A phenylalanine on a short helix, surrounded by leucines and a rim of polar and charged side chains, marks this site on a PilZ domain-containing protein from Elstera cyanobacteriorum. The binder is a helical miniprotein of 74 residues. All structures and changes in binding described here are computed, not measured.

Target sequence: MAFSQRATRRYAGTANTPYNRHDKRYRDPVLRLDIGGRLYDTEDWGLGGFRVAGFRAPFTVGDHIDGIILNDTGSPAGRFTVQLVSTGGADTPARFRFHQLSDAAFELLQGYVLRPQ

Starting binder: SEEHKERLLDFLDALEDYFEERAEESGLKNEEALEEFREELKELKKKIRKGEVNEEEVRKAIKEIWKLWRDIFQ

The two are predicted to dock like this:
Amino acid sequence: MAFSQRATRRYAGTANTPYNRHDKRYRDPVLRLDIGGRLYDTEDWGLGGFRVAGFRAPFTVGDHIDGIILNDTGSPAGRFTVQLVSTGGADTPARFRFHQLSDAAFELLQGYVLRPQ
Amino acid sequence: SEEHKERLLDFLDALEDYFEERAEESGLKNEEALEEFREELKELKKKIRKGEVNEEEVRKAIKEIWKLWRDIFQ
């Protein structure tokens, strides 16, 4: 049987696998996001998606939602769409999975990941 | 540095997972294209391990791979 990275890596990428090289999540830098017209800061993020606290909007789990990563001056820096995976609660961040990334969004995330510490 | 190489390699592994997951969600069955992306990423990882590419060359290679992926699956 051919080794399939799809079977072994794809579903281990949810935020809780501490030493799987594919599941890295970053708390720093914090991304500033416009999701559905409201502003949020990430608890953590990676290529697979992100979590934000205090998510408030009339969306249902499974919905696809447009968003924008903002730069340090608050201007749009990259567009994306996400799927809402879990709405969270008062003490639990909402969880989102990237559905599509614009070129600019991808380049921004890549830049943050590849920067020297 | 060795830490920098590890970050590059980790990013490419995460990118491969991203490609696989999004292709599965799309419903498109294009195993030939997926295999091409796997090979491109494999070759880039090999060059990184050997020190044959610098960070800018890696970023450029990733950008080109991303654009091809986007055109096929996104």

Each mutant is made from, and compared with, the best design so far, called the incumbent. Target residues are labelled as such; all others belong to the binder.

## Lys63Arg

Q: Lys63, on helix 3, forms a salt bridge with target Glu107. What does Lys63Arg do?

A: It is predicted to be neutral and is not kept. The pose shifts, but arginine makes the same bridge.

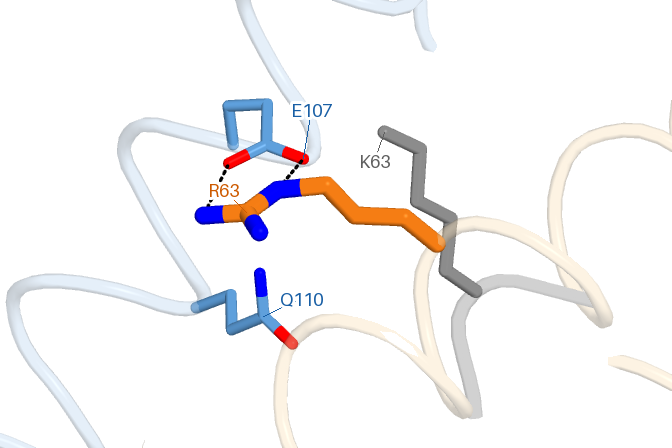
Lys63Arg beside target Glu107 and Gln110, with the old side chain gray, the new one orange and target residues blue. These views use one predicted model apiece and draw its polar contacts as dashes; a bond that most other predictions lack is treated as absent in the text.

## Glu21Arg

Q: Glu21, on helix 1, pairs with target Arg97. What happens when Glu21Arg reverses its charge?

A: Predicted affinity increases, giving a new incumbent. In a shifted pose, Arg21 lies against target Arg97 and hydrogen-bonds to the backbone of target Phe98, while Tyr18 gains a bond to the backbone of target Leu101. These gains may outweigh the repulsion between the arginines.

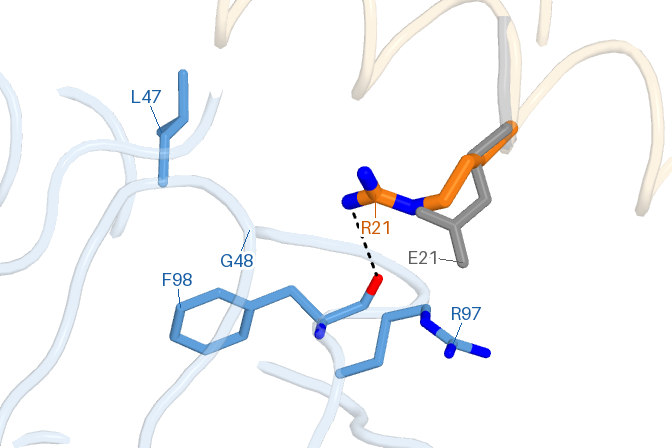
Glu21Arg near target Arg97 and Phe98, with the old binder laid onto the new pose.

## Glu3Arg

Q: Glu3, early in helix 1, has no lasting contact with the target. Does Glu3Arg matter?

A: The edit is predicted to be harmless, and the incumbent stays. Arginine finds no steady partner either.

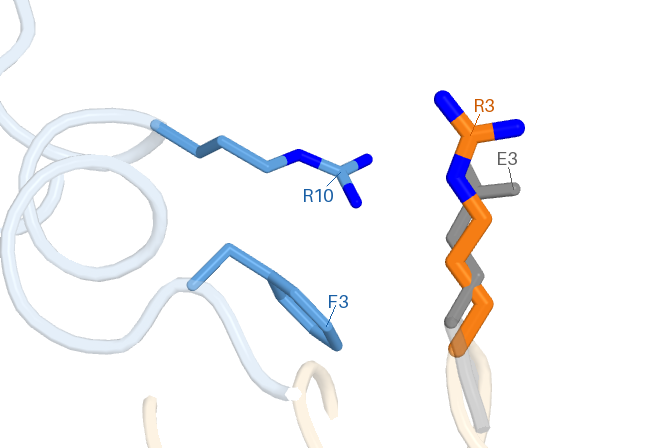
Glu3Arg with target Phe3 and Arg10.

## Tyr18Asn

Q: Tyr18, on helix 1, rests against target Gln100 and Leu101, bonding to the latter's backbone. How does Tyr18Asn fare?

A: The modelled interaction gets weaker, so tyrosine stays. The pose shifts and asparagine only grazes target Leu47 and Gly48, probably too small to replace the ring.

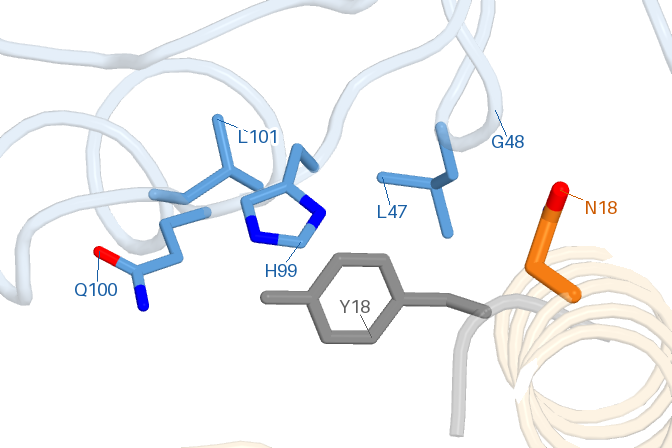
Tyr18Asn among target Leu47, Gly48, Gln100 and Leu101.

## Ala14Arg

Q: Ala14, on helix 1, touches target Leu47. What comes of Ala14Arg?

A: It is predicted to impair binding severely and is dropped. Arginine still touches target Leu47 and adds packing and a backbone hydrogen bond with target His22. Those contacts do not explain the loss, though the space may be too tight for a large side chain.

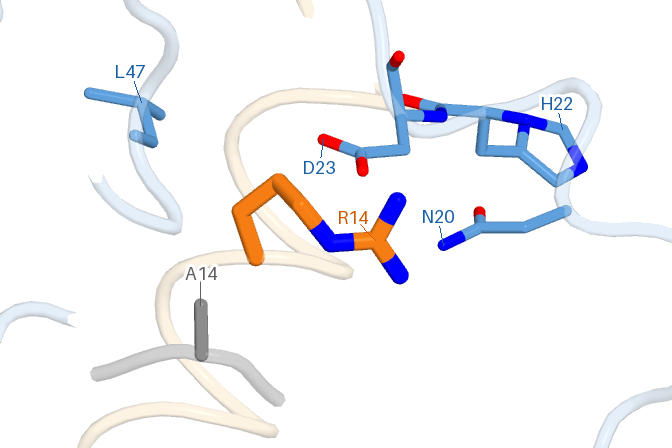
Ala14Arg beside target His22, Asp23 and Leu47.

## Glu55Arg

Q: Glu55, on helix 3, just brushes target Leu114. What does Glu55Arg change?

A: Predicted affinity holds about level, and the edit is not kept. Arginine reaches target Pro116 and bonds to the backbone of target Leu114, but Arg59 loses its own bond to that backbone, suggesting an even trade.

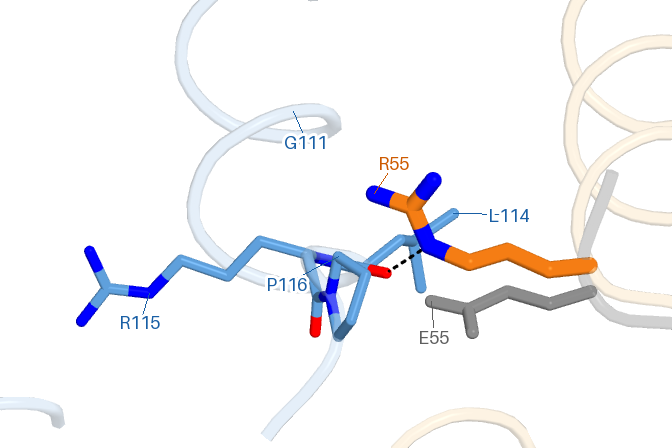
Glu55Arg near target Leu114 and Pro116, with the old binder laid onto the new pose.

## Three tyrosines

Q: Glu6 has no steady partner, Asp13 touches target His22, and Trp66 on helix 3 covers target Leu101 and Phe106 while bonding to target Asp103. What do Glu6Tyr, Asp13Tyr and Trp66Tyr do together?

A: They are predicted to be strongly deleterious and are discarded. Tyr6 remains unpaired and Tyr13 still meets target His22. Tyr66 lies against target Asp103 and Phe106, trading packing with target Leu101 for a backbone hydrogen bond. Losing the larger ring may be costly, but no edit is isolated.

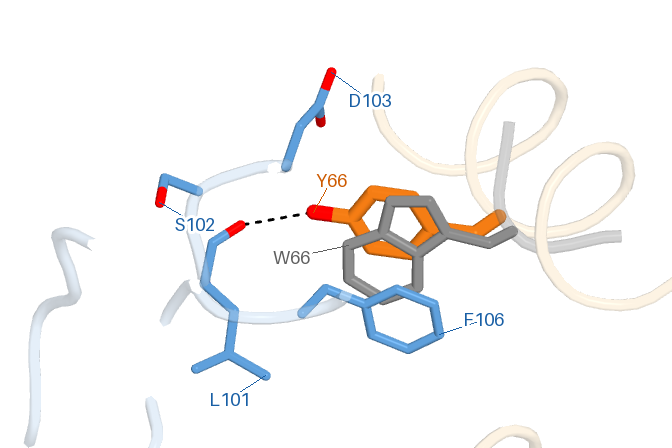
Trp66Tyr against target Leu101, Asp103 and Phe106.

## Asp17Arg

Q: Asp17, on helix 1, touches and hydrogen-bonds to target His22. What is the effect of Asp17Arg?

A: The modelled interaction gets stronger, and this mutant becomes the incumbent. Arginine stays against target His22 and forms a salt bridge with target Asp23. Replacing a negative charge near that aspartate with a partner for it probably helps.

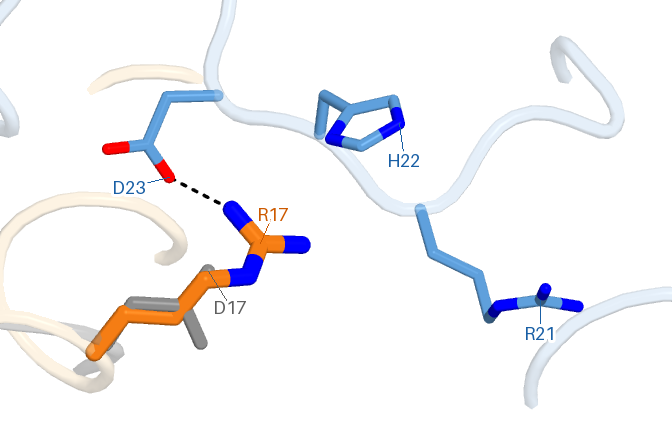
Asp17Arg beside target His22 and Asp23.

## Three swaps between similar residues

Q: Tyr18 contacts target Leu101, while Lys63 and Arg70 on helix 3 pair with target Glu107 and Asp103. What follows from Tyr18Phe, Lys63Arg and Arg70Lys?

A: The set is predicted to be neutral and is not adopted. Both salt bridges survive, and phenylalanine meets target Leu101 without the hydrogen bond, suggesting that the ring matters more than the hydroxyl.

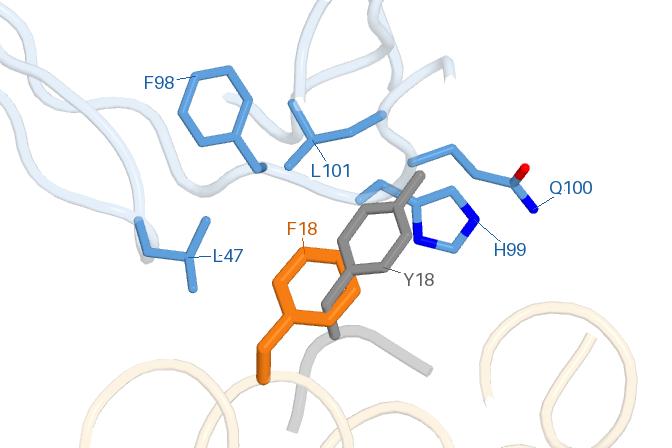
Tyr18Phe with target Leu47 and Phe98 through Leu101.

## Positions 8, 15 and 25

Q: Along helix 1, Leu8 touches target Leu114, Leu15 sits against target Leu47 and Phe106, and Glu25 bonds to target His99. How do Leu8Phe, Leu15Glu and Glu25Asp fare?

A: Predicted affinity decreases sharply, and the incumbent stays. No reliable pose emerges, so the new contacts are unknown. Burying a charge at position 15 is a plausible cause, though the other edits may contribute.

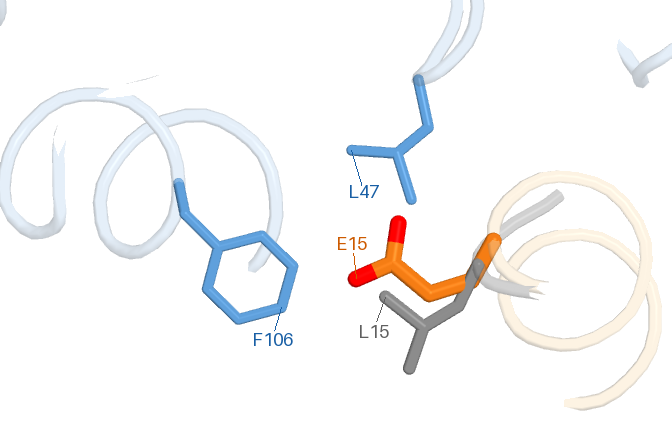
Leu15Glu near target Leu47 and Phe106, with the mutant laid onto the earlier pose.

## Lys63Arg in a new setting

Q: With Arg17 and Arg21 in place, Lys63 touches and pairs with target Glu107. What does Lys63Arg do now?

A: The modelled interaction is essentially unchanged, so lysine stays. Arginine reproduces both contacts, apparently adding nothing.

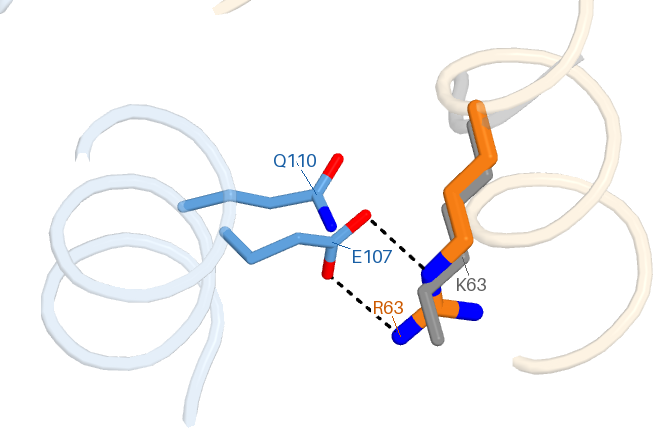
Lys63Arg beside target Glu107 and Gln110.

## Glu6Arg

Q: Glu6, on helix 1, makes no steady target contact. What about Glu6Arg?

A: It is predicted to be neutral and is left behind. Arginine also goes unpaired. Elsewhere, the bridge from Lys63 to target Glu107 disappears at no evident cost.

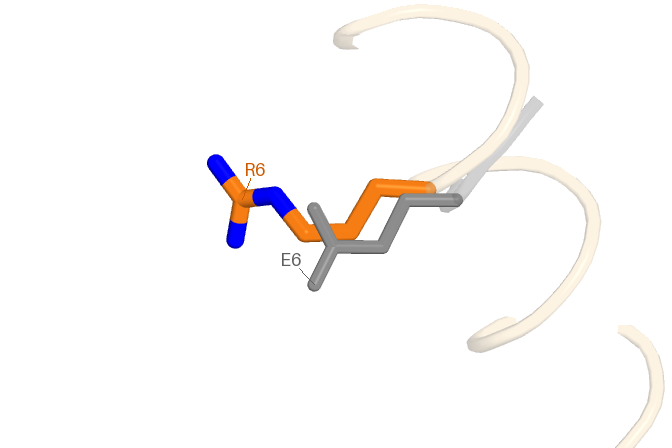
Glu6Arg, with no target residue close enough to draw.

## Tyr18Met

Q: Tyr18 offers target Leu101 both packing and a hydrogen bond. What happens with Tyr18Met?

A: The edit is predicted to be harmful and is rejected. Methionine touches target Leu47 and Leu101 in a shifted pose, but a flexible chain probably fills this space less well than a flat ring.

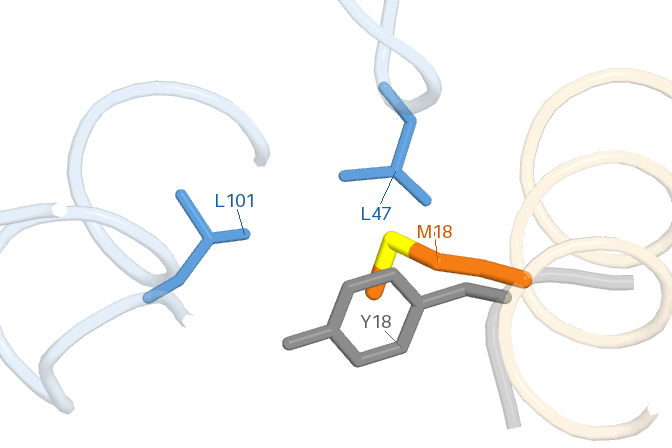
Tyr18Met near target Leu47 and Leu101, with the old binder laid onto the new pose.

## Ala14Ile

Q: Ala14 now lies against target Asp23 and Leu47. How does Ala14Ile compare?

A: The modelled interaction gets much weaker, so alanine stays. Isoleucine keeps only target Leu47, while Arg7 and Tyr18 lose their hydrogen bonds to the target backbone. Extra bulk here may keep helix 1 from seating properly.

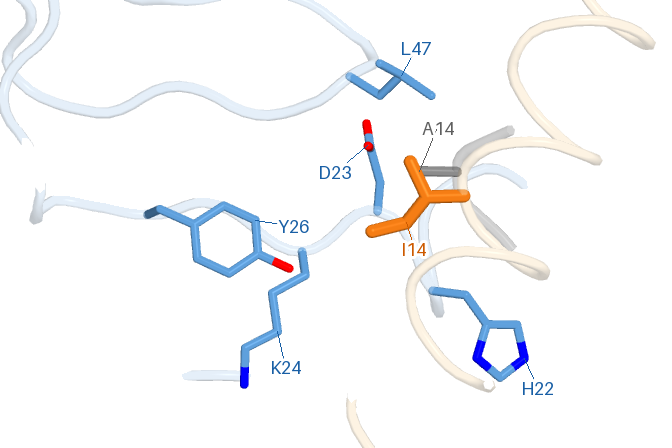
Ala14Ile among target Asp23, Tyr26 and Leu47.

## Positions 7, 11 and 21

Q: On helix 1, Arg7 bonds to the backbone of target Val113, Phe11 contacts target Leu47, Phe106, Gln110, Val113 and Leu114, and Arg21 touches target Arg97. What do Arg7Leu, Phe11Asp and Arg21Val do?

A: They are predicted to impair binding greatly and are dropped. The mutant cannot be placed with confidence. Putting a carboxylate into the largely hydrophobic surroundings of Phe11 is the likeliest cause, although it is not tested alone.

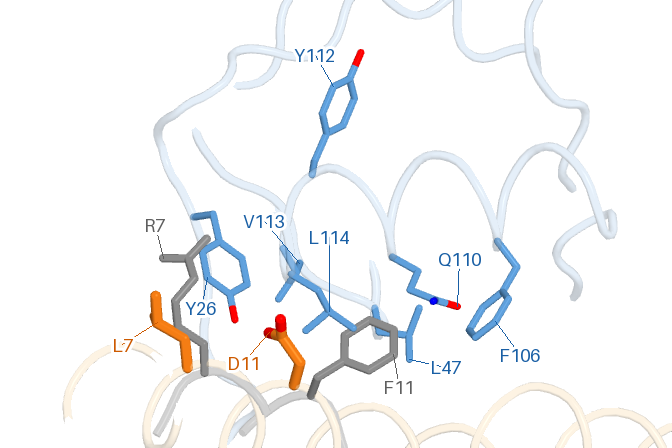
Phe11Asp and Arg7Leu near target Leu47, Phe106 and Val113, with the mutant laid onto the earlier pose.

## Tyr18Trp

Q: Tyr18 holds its ring against target Leu101 and bonds to that residue's backbone. What does Tyr18Trp bring?

A: Predicted affinity decreases steeply, and tyrosine is retained. Tryptophan spreads along target Phe98 through Leu101 without the hydrogen bond, and Phe11 loses touch with target Leu114. The larger ring may disturb the fit further along the helix.

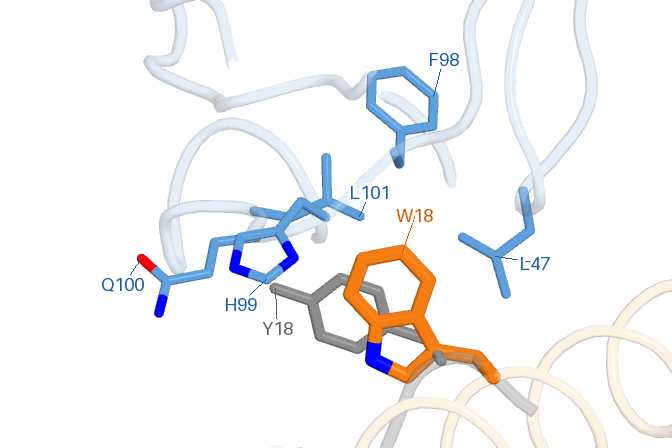
Tyr18Trp with target Leu47 and Phe98 through Leu101.

## Positions 10, 17 and 63

Q: Asp10 touches target Lys24, Arg17 meets target His22 and Asp23, and Lys63 pairs with target Glu107. What results from Asp10Glu, Arg17Asn and Lys63Glu?

A: Together they are predicted to be harmless, and the incumbent stays. Glu10 still touches target Lys24, Asn17 hydrogen-bonds to target Asp23, and Glu63 merely skims target Gln110. A neutral donor may suffice at 17, and the bridge at 63 seems dispensable.

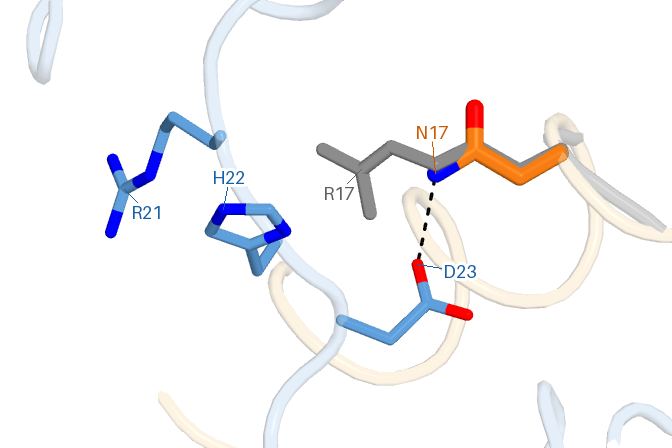
Arg17Asn beside target His22 and Asp23.

## Positions 8, 55 and 59

Q: Leu8 and, on helix 3, Arg59 both touch target Leu114, with Arg59 also bonding to its backbone. Glu55 grazes target Leu114 through Pro116. How do Leu8Ala, Glu55Ser and Arg59Ile fare?

A: They are predicted to be beneficial and are all kept. Ile59 rests against target Leu114 and Arg115, and its backbone bonds to target Gln110. Ala8 scarcely reaches the target, and Ser55 has no steady contact. An uncharged hydrophobic residue may suit this spot beside a target arginine, but the credit belongs to the set.

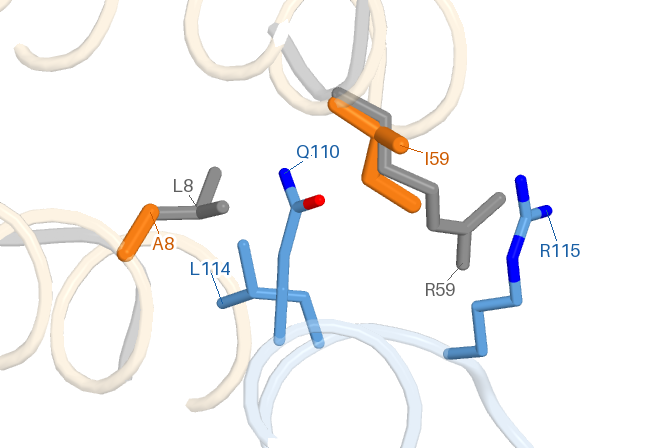
Arg59Ile and Leu8Ala near target Gln110, Leu114 and Arg115, with the old binder laid onto the new pose.

## What the target wants

The best design carries Leu8Ala, Asp17Arg, Glu21Arg, Glu55Ser and Arg59Ile. It is predicted to bind far better than the starting binder, through a confidently modelled interface.

Final binder: SEEHKERALDFLDALERYFERRAEESGLKNEEALEEFREELKELKKKIRKGEVNSEEVIKAIKEIWKLWRDIFQ

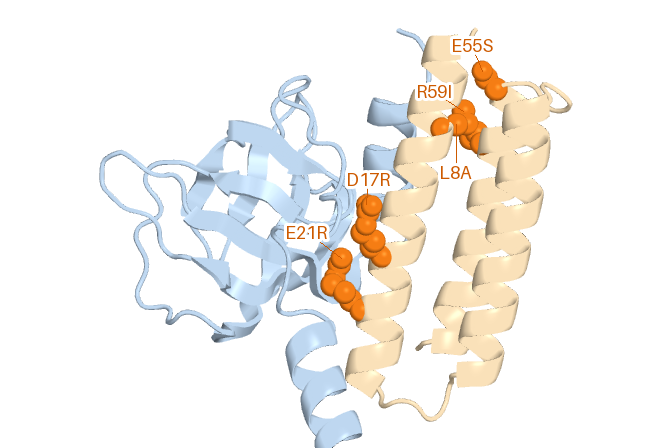
The whole final complex, with the target pale blue, the binder pale orange and side chains that differ from the start as orange spheres.

The predictions favor a hydrophobic core from helices 1 and 3 over target Leu47, Leu101 and Phe106. The clearest preferences are for a small residue at 14 and a single aromatic ring at 18. Phe11, Leu15 and Trp66 also appear to carry the interface, though the evidence comes from contacts and combined edits.

At the rim, they favor arginine at 21 despite nearby target Arg97, and arginine or perhaps a neutral hydrogen-bond donor at 17, facing target Asp23. Isoleucine at 59, together with small residues at 8 and 55, suits the region around target Leu114. Positions 3, 6 and 63 appear tolerant, and either arginine or lysine at 70 can pair with target Asp103.

The predictions argue against bulk at 14, against small, flexible or oversized replacements at 18 and, less certainly, against acidic residues at 11 or 15 or a smaller ring at 66.